User: The target is a BlaI/MecI/CopY family transcriptional regulator from Actinomycetota.

Target sequence: MPSSTSATVPRRPPRRSSPVPHSTSAPRLGDLERVVMERLWEAGATDGATVREVHEALEKHREIAYTTVMTVLDRLAKKELVTREREGRAWRYYPADTREAMTAQSMRRTMDDMDLTDRRAALLHFLDGASSAEIDDLKAALAEVEARAGNGEETARRLRDRLRR

Starting minibinder: SSDEEGLEAYRRSVEGALAFVEDLREAALELREEIRRARGRGREAREKEARLERFARFLRRWARRYRRMLRNL

A model of the two together, with the target as the first chain:
């Protein structure tokens, strides 16, 4: 039995950046999480879907338990990829945004969690490798974020006016 | 008060979007300047330079819109 118990101290590269958080949602959506999100994007922000409705839609194409769908939707809600509203005794789930907008917001949240050096490197890397289509997707996502900010502007002005009375 | 909290949450949201757009614009301009410094590059490099310039102009317009929203609060 060979005995090779001597371990050298691992060499640490001097330029190693901080690890990327594991909770980055876009590149780490599991297979089921992606399938559920696609169903919600098909239903749209107006209609949404209950656990039963998502389960019924997915059951046509794969074996999946109702409780599995419920667990995935709850996890997506904790990741802020879906929102939900009470509808009687059930929850109705909505995608938090379009696919394009959620990609941009996920990138922004990940970057807000990074130190400044990592954030700059990530933005440069993305831009260096981005296709024209990826840039167009990002533009569309930014336009949706701006539209939402514009929709909230009137509410914010009403709050300001109440505070000034 | 909850009105103060709501207004401040909206302001922070717009400030965050502005900061992200400005960071992205600065990265695009930095990369464009790296390409320009490598004079004599082929067609792909010139096309990428132009794409980054157009993208930076797009981001500048959105930064102006966000700044206007903040001024109007």
């Amino acid at each position: 039995m060979p005995s090779s118990t001597s371990a050298t101290v691992p060499r640490r590269p001097p330029r190693r950046s901080s690890p990327v958080p594991h909770s980055t949602s876009a590149p780490r959506l599991g297979d089921l999480e992606r399938v559920v999100m696609e169903r919600l994007w098909e239903a749209g922000a107006t209609d949404g879907a209950t656990v039963r409705e998502v389960h019924e839609a997915l059951e046509k194409h794969r074996e999946i338990a109702y409780t599995t769908v419920m667990t995935v939707l709850d996890r997506l809600a904790k990741k802020e990829l879906v929102t939900r509203e009470r509808e009687g005794r059930a929850w109705r789930y909505y995608p938090a945004d379009t696919r394009e907008a959620m990609t941009a917001q996920s990138m922004r949240r990940t970057m807000d969690d990074m130190d400044l050096t990592d954030r700059r490197a990530a933005l440069l890397h993305f831009l260096d490798g981005a296709s024209s289509a990826e840039i167009d997707d990002l533009k569309a996502a930014l336009a949706e974020v701006e539209a939402r900010a514009g929709n909230g502007e009137e509410t914010a002005r009403r709050l300001r006016d109440r505070l000034r009375r | 008060s909850s009105d103060e909290e709501g207004l401040e949450a909206y302001r922070r949201s717009v400030e965050g979007a502005l900061a992200f757009v400005e960071d992205l614009r600065e990265a695009a301009l930095e990369l464009r300047e790296e390409i320009r410094r490598a004079r004599g590059r082929g067609r792909e490099a010139r096309e990428k330079e132009a794409r980054l310039e157009r993208f930076a102009r797009f981001l500048r317009r959105w930064a102006r819109r966000y700044r206007r929203m903040l001024r109007n609060l």

Model: Every structure and outcome here is a computed prediction, not a laboratory measurement.

User: In the binder's first helix, Ala27 touches target Leu123 and Leu124, and Leu31 touches target Leu127 and Asp128. Is p.Ala27Ser with p.Leu31Phe an upgrade or a downgrade?

Model: A large predicted downgrade, with no reliable bound pose. Serine may be too polar for these leucines, or phenylalanine too bulky. The starting design remains the parent.

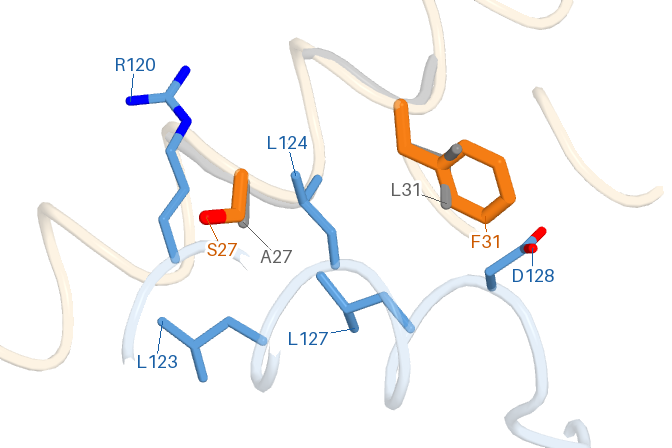
p.Ala27Ser and p.Leu31Phe on the parent's pose near target Leu123, Leu124 and Leu127, with old side chains gray, new ones orange and target residues blue. In every panel, a dashed line is a polar contact in that particular model; the description keeps to bonds found in a majority of the models.

User: Binder Asp23 forms a salt bridge with target Arg119, Ala27 meets those leucines, and second-helix Trp62 touches target Ala143 and Glu146. What's the verdict on p.Asp23Tyr, p.Ala27Trp and p.Trp62Tyr?

Model: Unfavourable, with much weaker predicted binding and uncertain placement. Losing the salt bridge or crowding position 27 could be responsible.

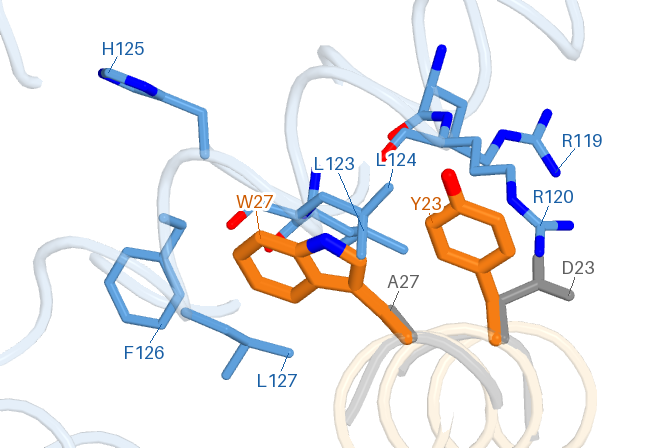
p.Ala27Trp and p.Asp23Tyr on the parent's pose, near target Arg119, Leu123 and Leu124.

User: The binder's terminal Leu73 grazes target Ala156, Arg160 and Arg164. Tell me what p.Leu73Phe does to affinity.

Model: Lowers it, in the prediction, and leaves the pose unsettled. Such marginal contacts don't explain the loss.

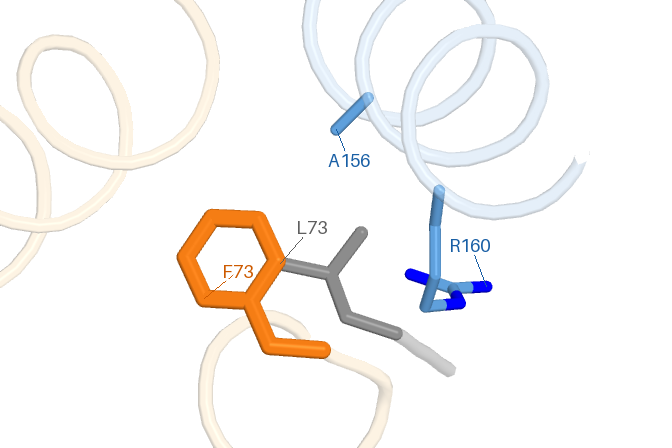
p.Leu73Phe near target Ala156 and Arg160.

User: Back at binder Ala27 and Leu31, against target Leu123, Leu124, Leu127 and Asp128, is p.Ala27Met with p.Leu31Phe an upgrade or a downgrade?

Model: A large computed downgrade, without a dependable pose. Both candidates containing Phe31 fare badly, suggesting the ring fits poorly, though neither isolates it.

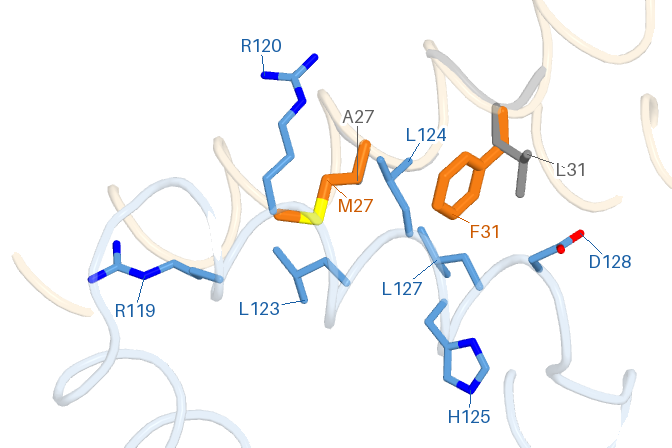
p.Ala27Met and p.Leu31Phe on the parent's pose, near target Leu123, Leu124 and Leu127.

User: Phe55, in the binder's second helix, rests against target Leu127, Ile135, Leu138 and Lys139. What's the verdict on p.Phe55Leu?

Model: Favourable: predicted binding improves, and this becomes the parent. Leu55 keeps only target Ile135 and Lys139, so a smaller hydrophobic side chain may seat more comfortably despite reaching less.

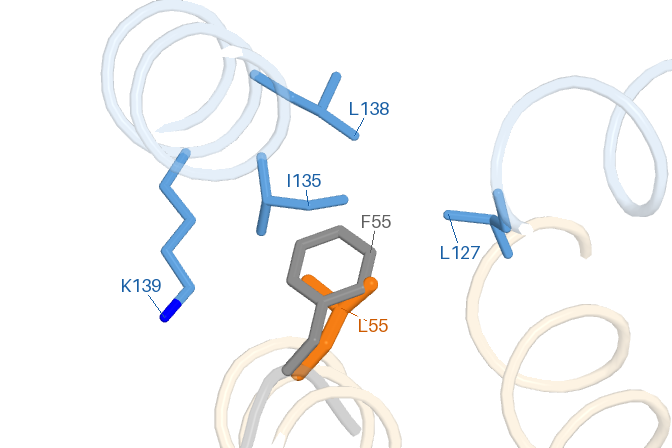
p.Phe55Leu among target Leu127, Ile135, Leu138 and Lys139.

User: Binder Leu24 nestles against target Leu123, Leu127 and Leu138, while Lys48 holds target Asp128 through a salt bridge and a backbone hydrogen bond. What do p.Leu24Met and p.Lys48Arg do to affinity?

Model: They lower predicted affinity sharply, and no clear pose emerges. Both preserve chemical character, so shape probably matters at one or both sites.

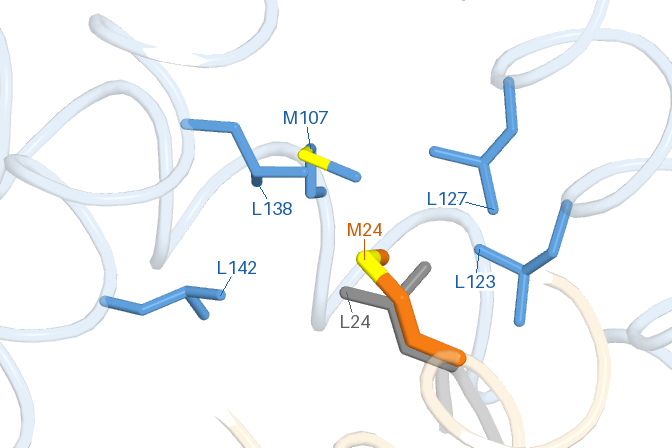
p.Leu24Met near target Leu123, Leu127 and Leu138.

User: Binder Leu31 touches target Leu127 and Asp128, Lys48 pairs with that aspartate, and Phe58 lies on target Lys139 and Leu142. Are p.Leu31Ser, p.Lys48Arg and p.Phe58Ser an upgrade or a downgrade?

Model: A steep predicted downgrade, with no trustworthy placement. The serines likely strip hydrophobic packing from both helices, and Arg48 may contribute.

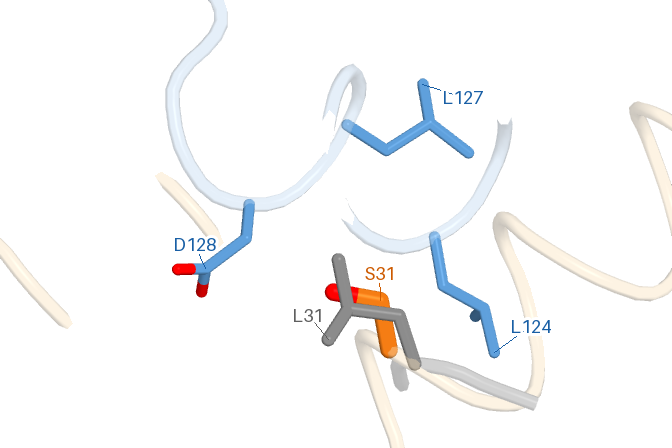
p.Leu31Ser near target Leu124, Leu127 and Asp128.

User: Binder Tyr10 covers target Ala149, Gly152, Glu153 and Ala156, hydrogen-bonding to Ala149's backbone. Binder Leu24 meets the target's leucines, and Arg65 pairs with target Glu146. What's the verdict on p.Tyr10Asp, p.Leu24Pro and p.Arg65His?

Model: Unfavourable: modelled binding is far weaker and the pose unresolved. Proline may disrupt the first helix, aspartate lacks the ring's surface, and histidine probably forfeits the salt bridge.

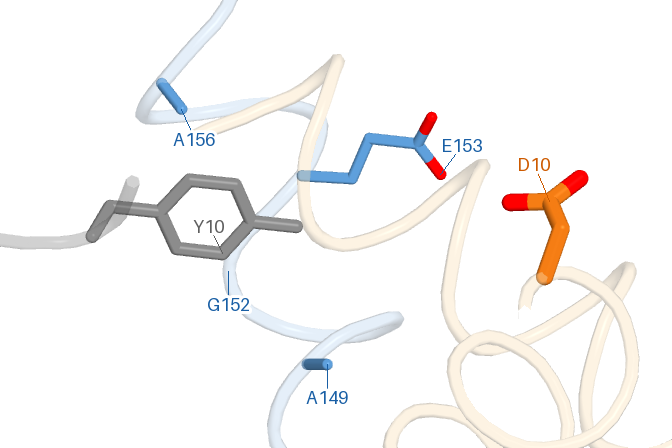
p.Tyr10Asp on the parent's pose, near target Ala149, Gly152, Glu153 and Ala156.

User: Binder Leu7 touches target Ala156 and Arg160, and Arg65 pairs with target Glu146. Tell me what p.Leu7Met and p.Arg65Asp do to affinity.

Model: Expected affinity falls greatly, with no convincing pose. Asp65 plausibly repels the glutamate, though methionine's effect can't be separated.

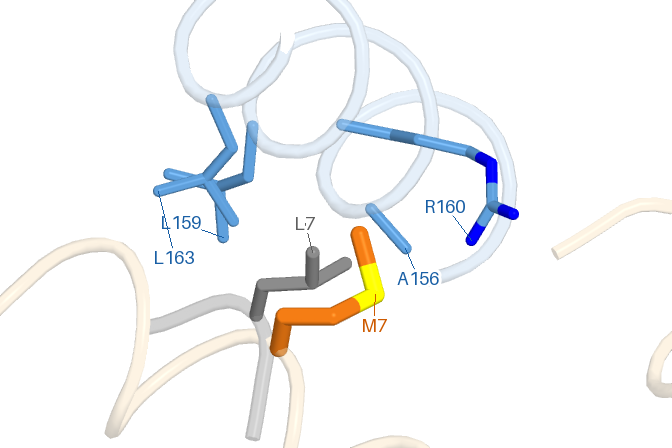
p.Leu7Met near target Ala156, Leu159 and Arg160.

User: Binder Glu34 has no lasting target contact, and Asn72 hydrogen-bonds through its backbone to target Arg160. Is p.Glu34Arg with p.Asn72Asp an upgrade or a downgrade?

Model: A large predicted upgrade, and both mutations join the parent. Arg34 brushes target Leu124, and Asp72 keeps the backbone bond. Binder Lys48 gains hydrogen bonds with target Leu127, Ala130 and Ser132, while Tyr10 loses target Ala149 and Phe20 loses target Leu142. The new charges may better complement target Asp128 and Arg160, but neither mutation can take sole credit.

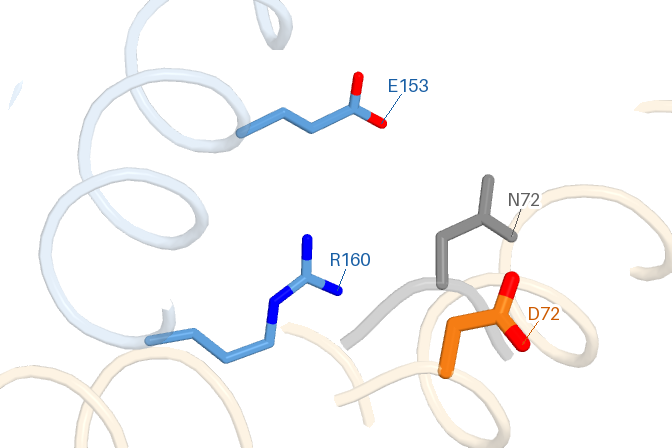
p.Asn72Asp near target Glu153 and Arg160.

User: Binder Arg68, in the second helix, doesn't consistently touch the target. What's the verdict on p.Arg68Glu?

Model: Neutral. Predicted binding is about the same, so the parent stays. Binder Tyr10 gains a hydrogen bond to target Glu153's backbone, but Glu68 also stays clear of the target, probably explaining the tolerance.

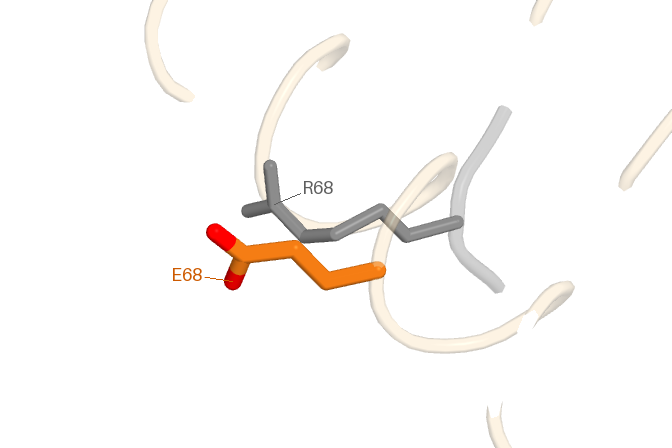
p.Arg68Glu, with no target residue near enough to draw.

User: Binder Arg34 skims target Leu124, and Phe58 contacts target Lys139, Leu142 and Ala143. What do p.Arg34Tyr and p.Phe58Arg do to affinity?

Model: They lower computed affinity steeply, leaving the pose in doubt. Arg58 would put positive charge beside a lysine in place of hydrophobic packing, and losing Arg34 may also hurt.

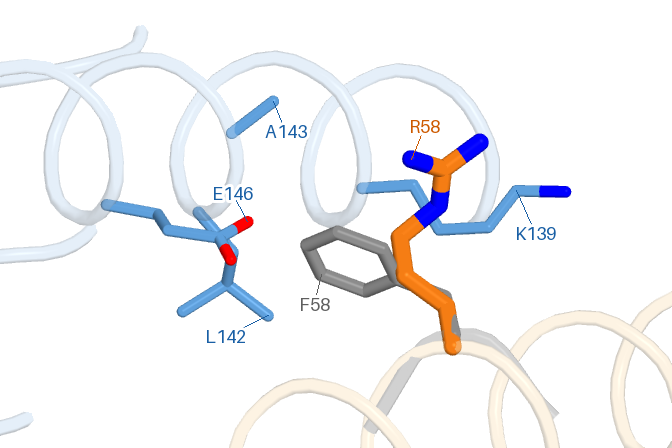
p.Phe58Arg near target Lys139, Leu142 and Ala143.

User: In the binder's first helix, Gly6 grazes target Leu159, Tyr10 covers target Gly152, Glu153 and Ala156, and Ser13 has no regular partner. Are p.Gly6Ala, p.Tyr10Arg and p.Ser13Met an upgrade or a downgrade?

Model: A large modelled downgrade. Ala6 makes no lasting contact, Arg10 keeps only target Gly152, and Met13 reaches target Ala149. Binder Arg34 settles against target Leu124, but Lys48 loses its bond to target Ser132, and Arg65 its salt bridge to target Glu153. Losing tyrosine's flat packing surface is a plausible cause.

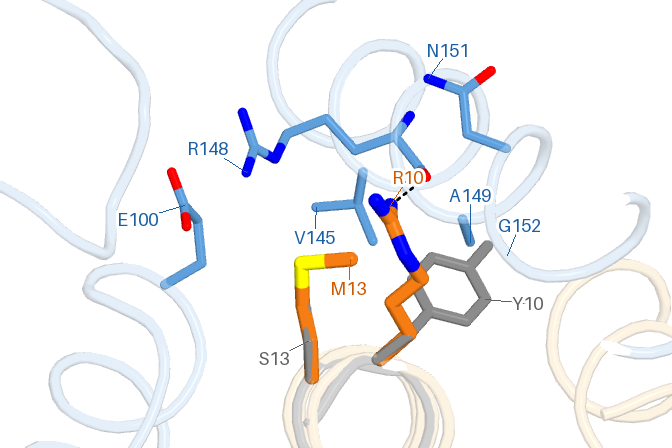
p.Tyr10Arg and p.Ser13Met near target Ala149 and Gly152, with the parent laid onto the new pose.

User: Binder Asp3 touches target Leu159 and Leu163 and pairs with Arg162. Binder Leu31 meets target Leu124, Leu127 and Asp128, while Arg51 touches target Ser132 and Ile135 and pairs with Asp136. What's the verdict on p.Asp3Glu, p.Leu31Arg and p.Arg51Lys?

Model: Unfavourable, with weaker predicted binding. All three keep their partners, Arg31 adds a salt bridge to target Asp128, and Arg34 leans on target Leu124. However, binder Leu24 loses target Leu127, and Lys48 loses its bond to target Ser132. Charge at position 31 may unsettle the hydrophobic patch.

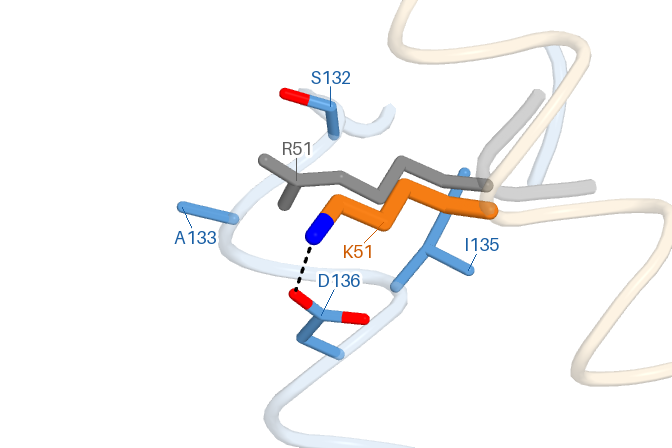
p.Arg51Lys near target Ser132, Ile135 and Asp136.

User: Binder Tyr10 covers target Gly152, Glu153 and Ala156, and Arg65 pairs with target Glu146 and Glu153. Tell me what p.Tyr10Arg and p.Arg65Ile do to affinity.

Model: Predicted affinity drops sharply, with no reliable placement. Isoleucine cannot form those salt bridges, and losing the ring probably costs packing again.

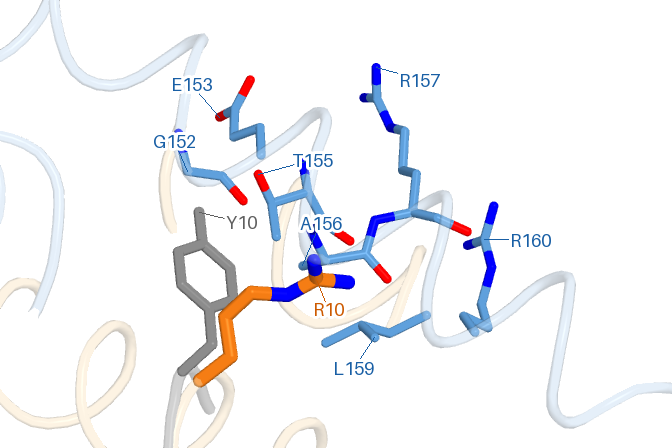
p.Tyr10Arg on the parent's pose, near target Gly152, Glu153 and Ala156.

User: Binder Gly6 skims target Leu159, Ala17 lacks a steady partner, and Trp62 lies against target Leu142, Val145 and Glu146. Are p.Gly6Ala, p.Ala17Asn and p.Trp62Lys an upgrade or a downgrade?

Model: A predicted upgrade, and all three carry forward. Ala6 only skims target Leu159, Asn17 hydrogen-bonds to target Arg108, and Lys62 forms a salt bridge with target Glu146. Binder Tyr10 trades target Glu153 for Ala149, Phe20 regains target Leu142, and Lys48 loses its bonds to target Leu127 and Ala130. The new polar pairings likely help, though their effects aren't isolated.

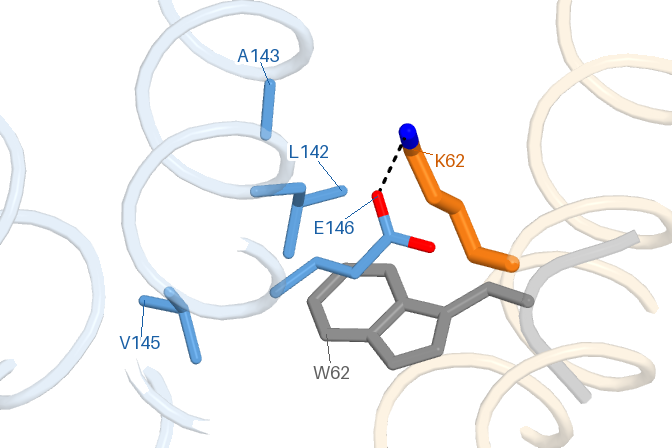
p.Trp62Lys near target Leu142, Val145 and Glu146.

User: Which design is best overall?

Model: That candidate, predicted to bind far better than the start. It carries p.Gly6Ala, p.Ala17Asn, p.Glu34Arg, p.Phe55Leu, p.Trp62Lys and p.Asn72Asp.

Final sequence: SSDEEALEAYRRSVEGNLAFVEDLREAALELRERIRRARGRGREAREKEARLERLARFLRRKARRYRRMLRDL

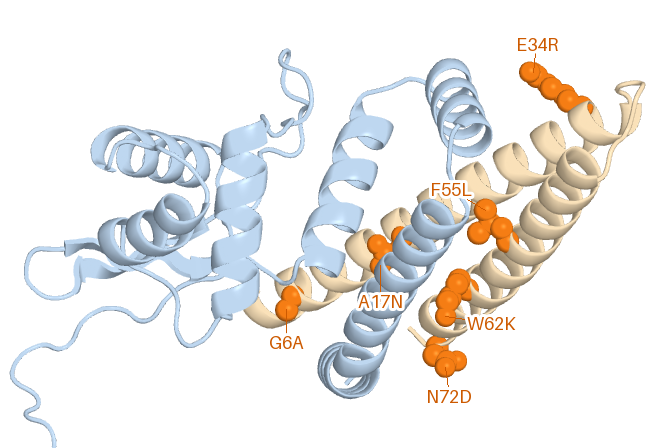
The final complex, with the target pale blue, the binder pale orange and side chains differing from the start as orange spheres.

User: What does this target want from a binder?

Model: The predictions favour a closely fitted hydrophobic face. Binder Leu24, a small Ala27 and Leu31 meet the patch around target Leu123, Leu124 and Leu127. Leucine suits position 55 better than phenylalanine, the only gain traced to a single mutation. Aromatic rings serve elsewhere, with binder Phe20 and Phe58 reaching target Leu142, and Tyr10 covering the small target residues Ala149, Gly152 and Ala156.

Around that face, they favour complementary polar groups: binder Asp3 for target Arg162, Asn17 for target Arg108, Asp23 for target Arg119 and Arg120, Lys48 for target Asp128, and Lys62 and Arg65 for target Glu146. Binder Arg34 and Asp72 are favoured as a pair, even though Asp72 ends up near the like-charged target Glu153.

They disfavour a ring at position 73, bulk at 27 or 31, polar replacements at 31 or 58, and giving up Tyr10, Leu24, Lys48 or Arg65. Apart from position 73, those warnings come from combined mutations, so the blame on any one remains an inference.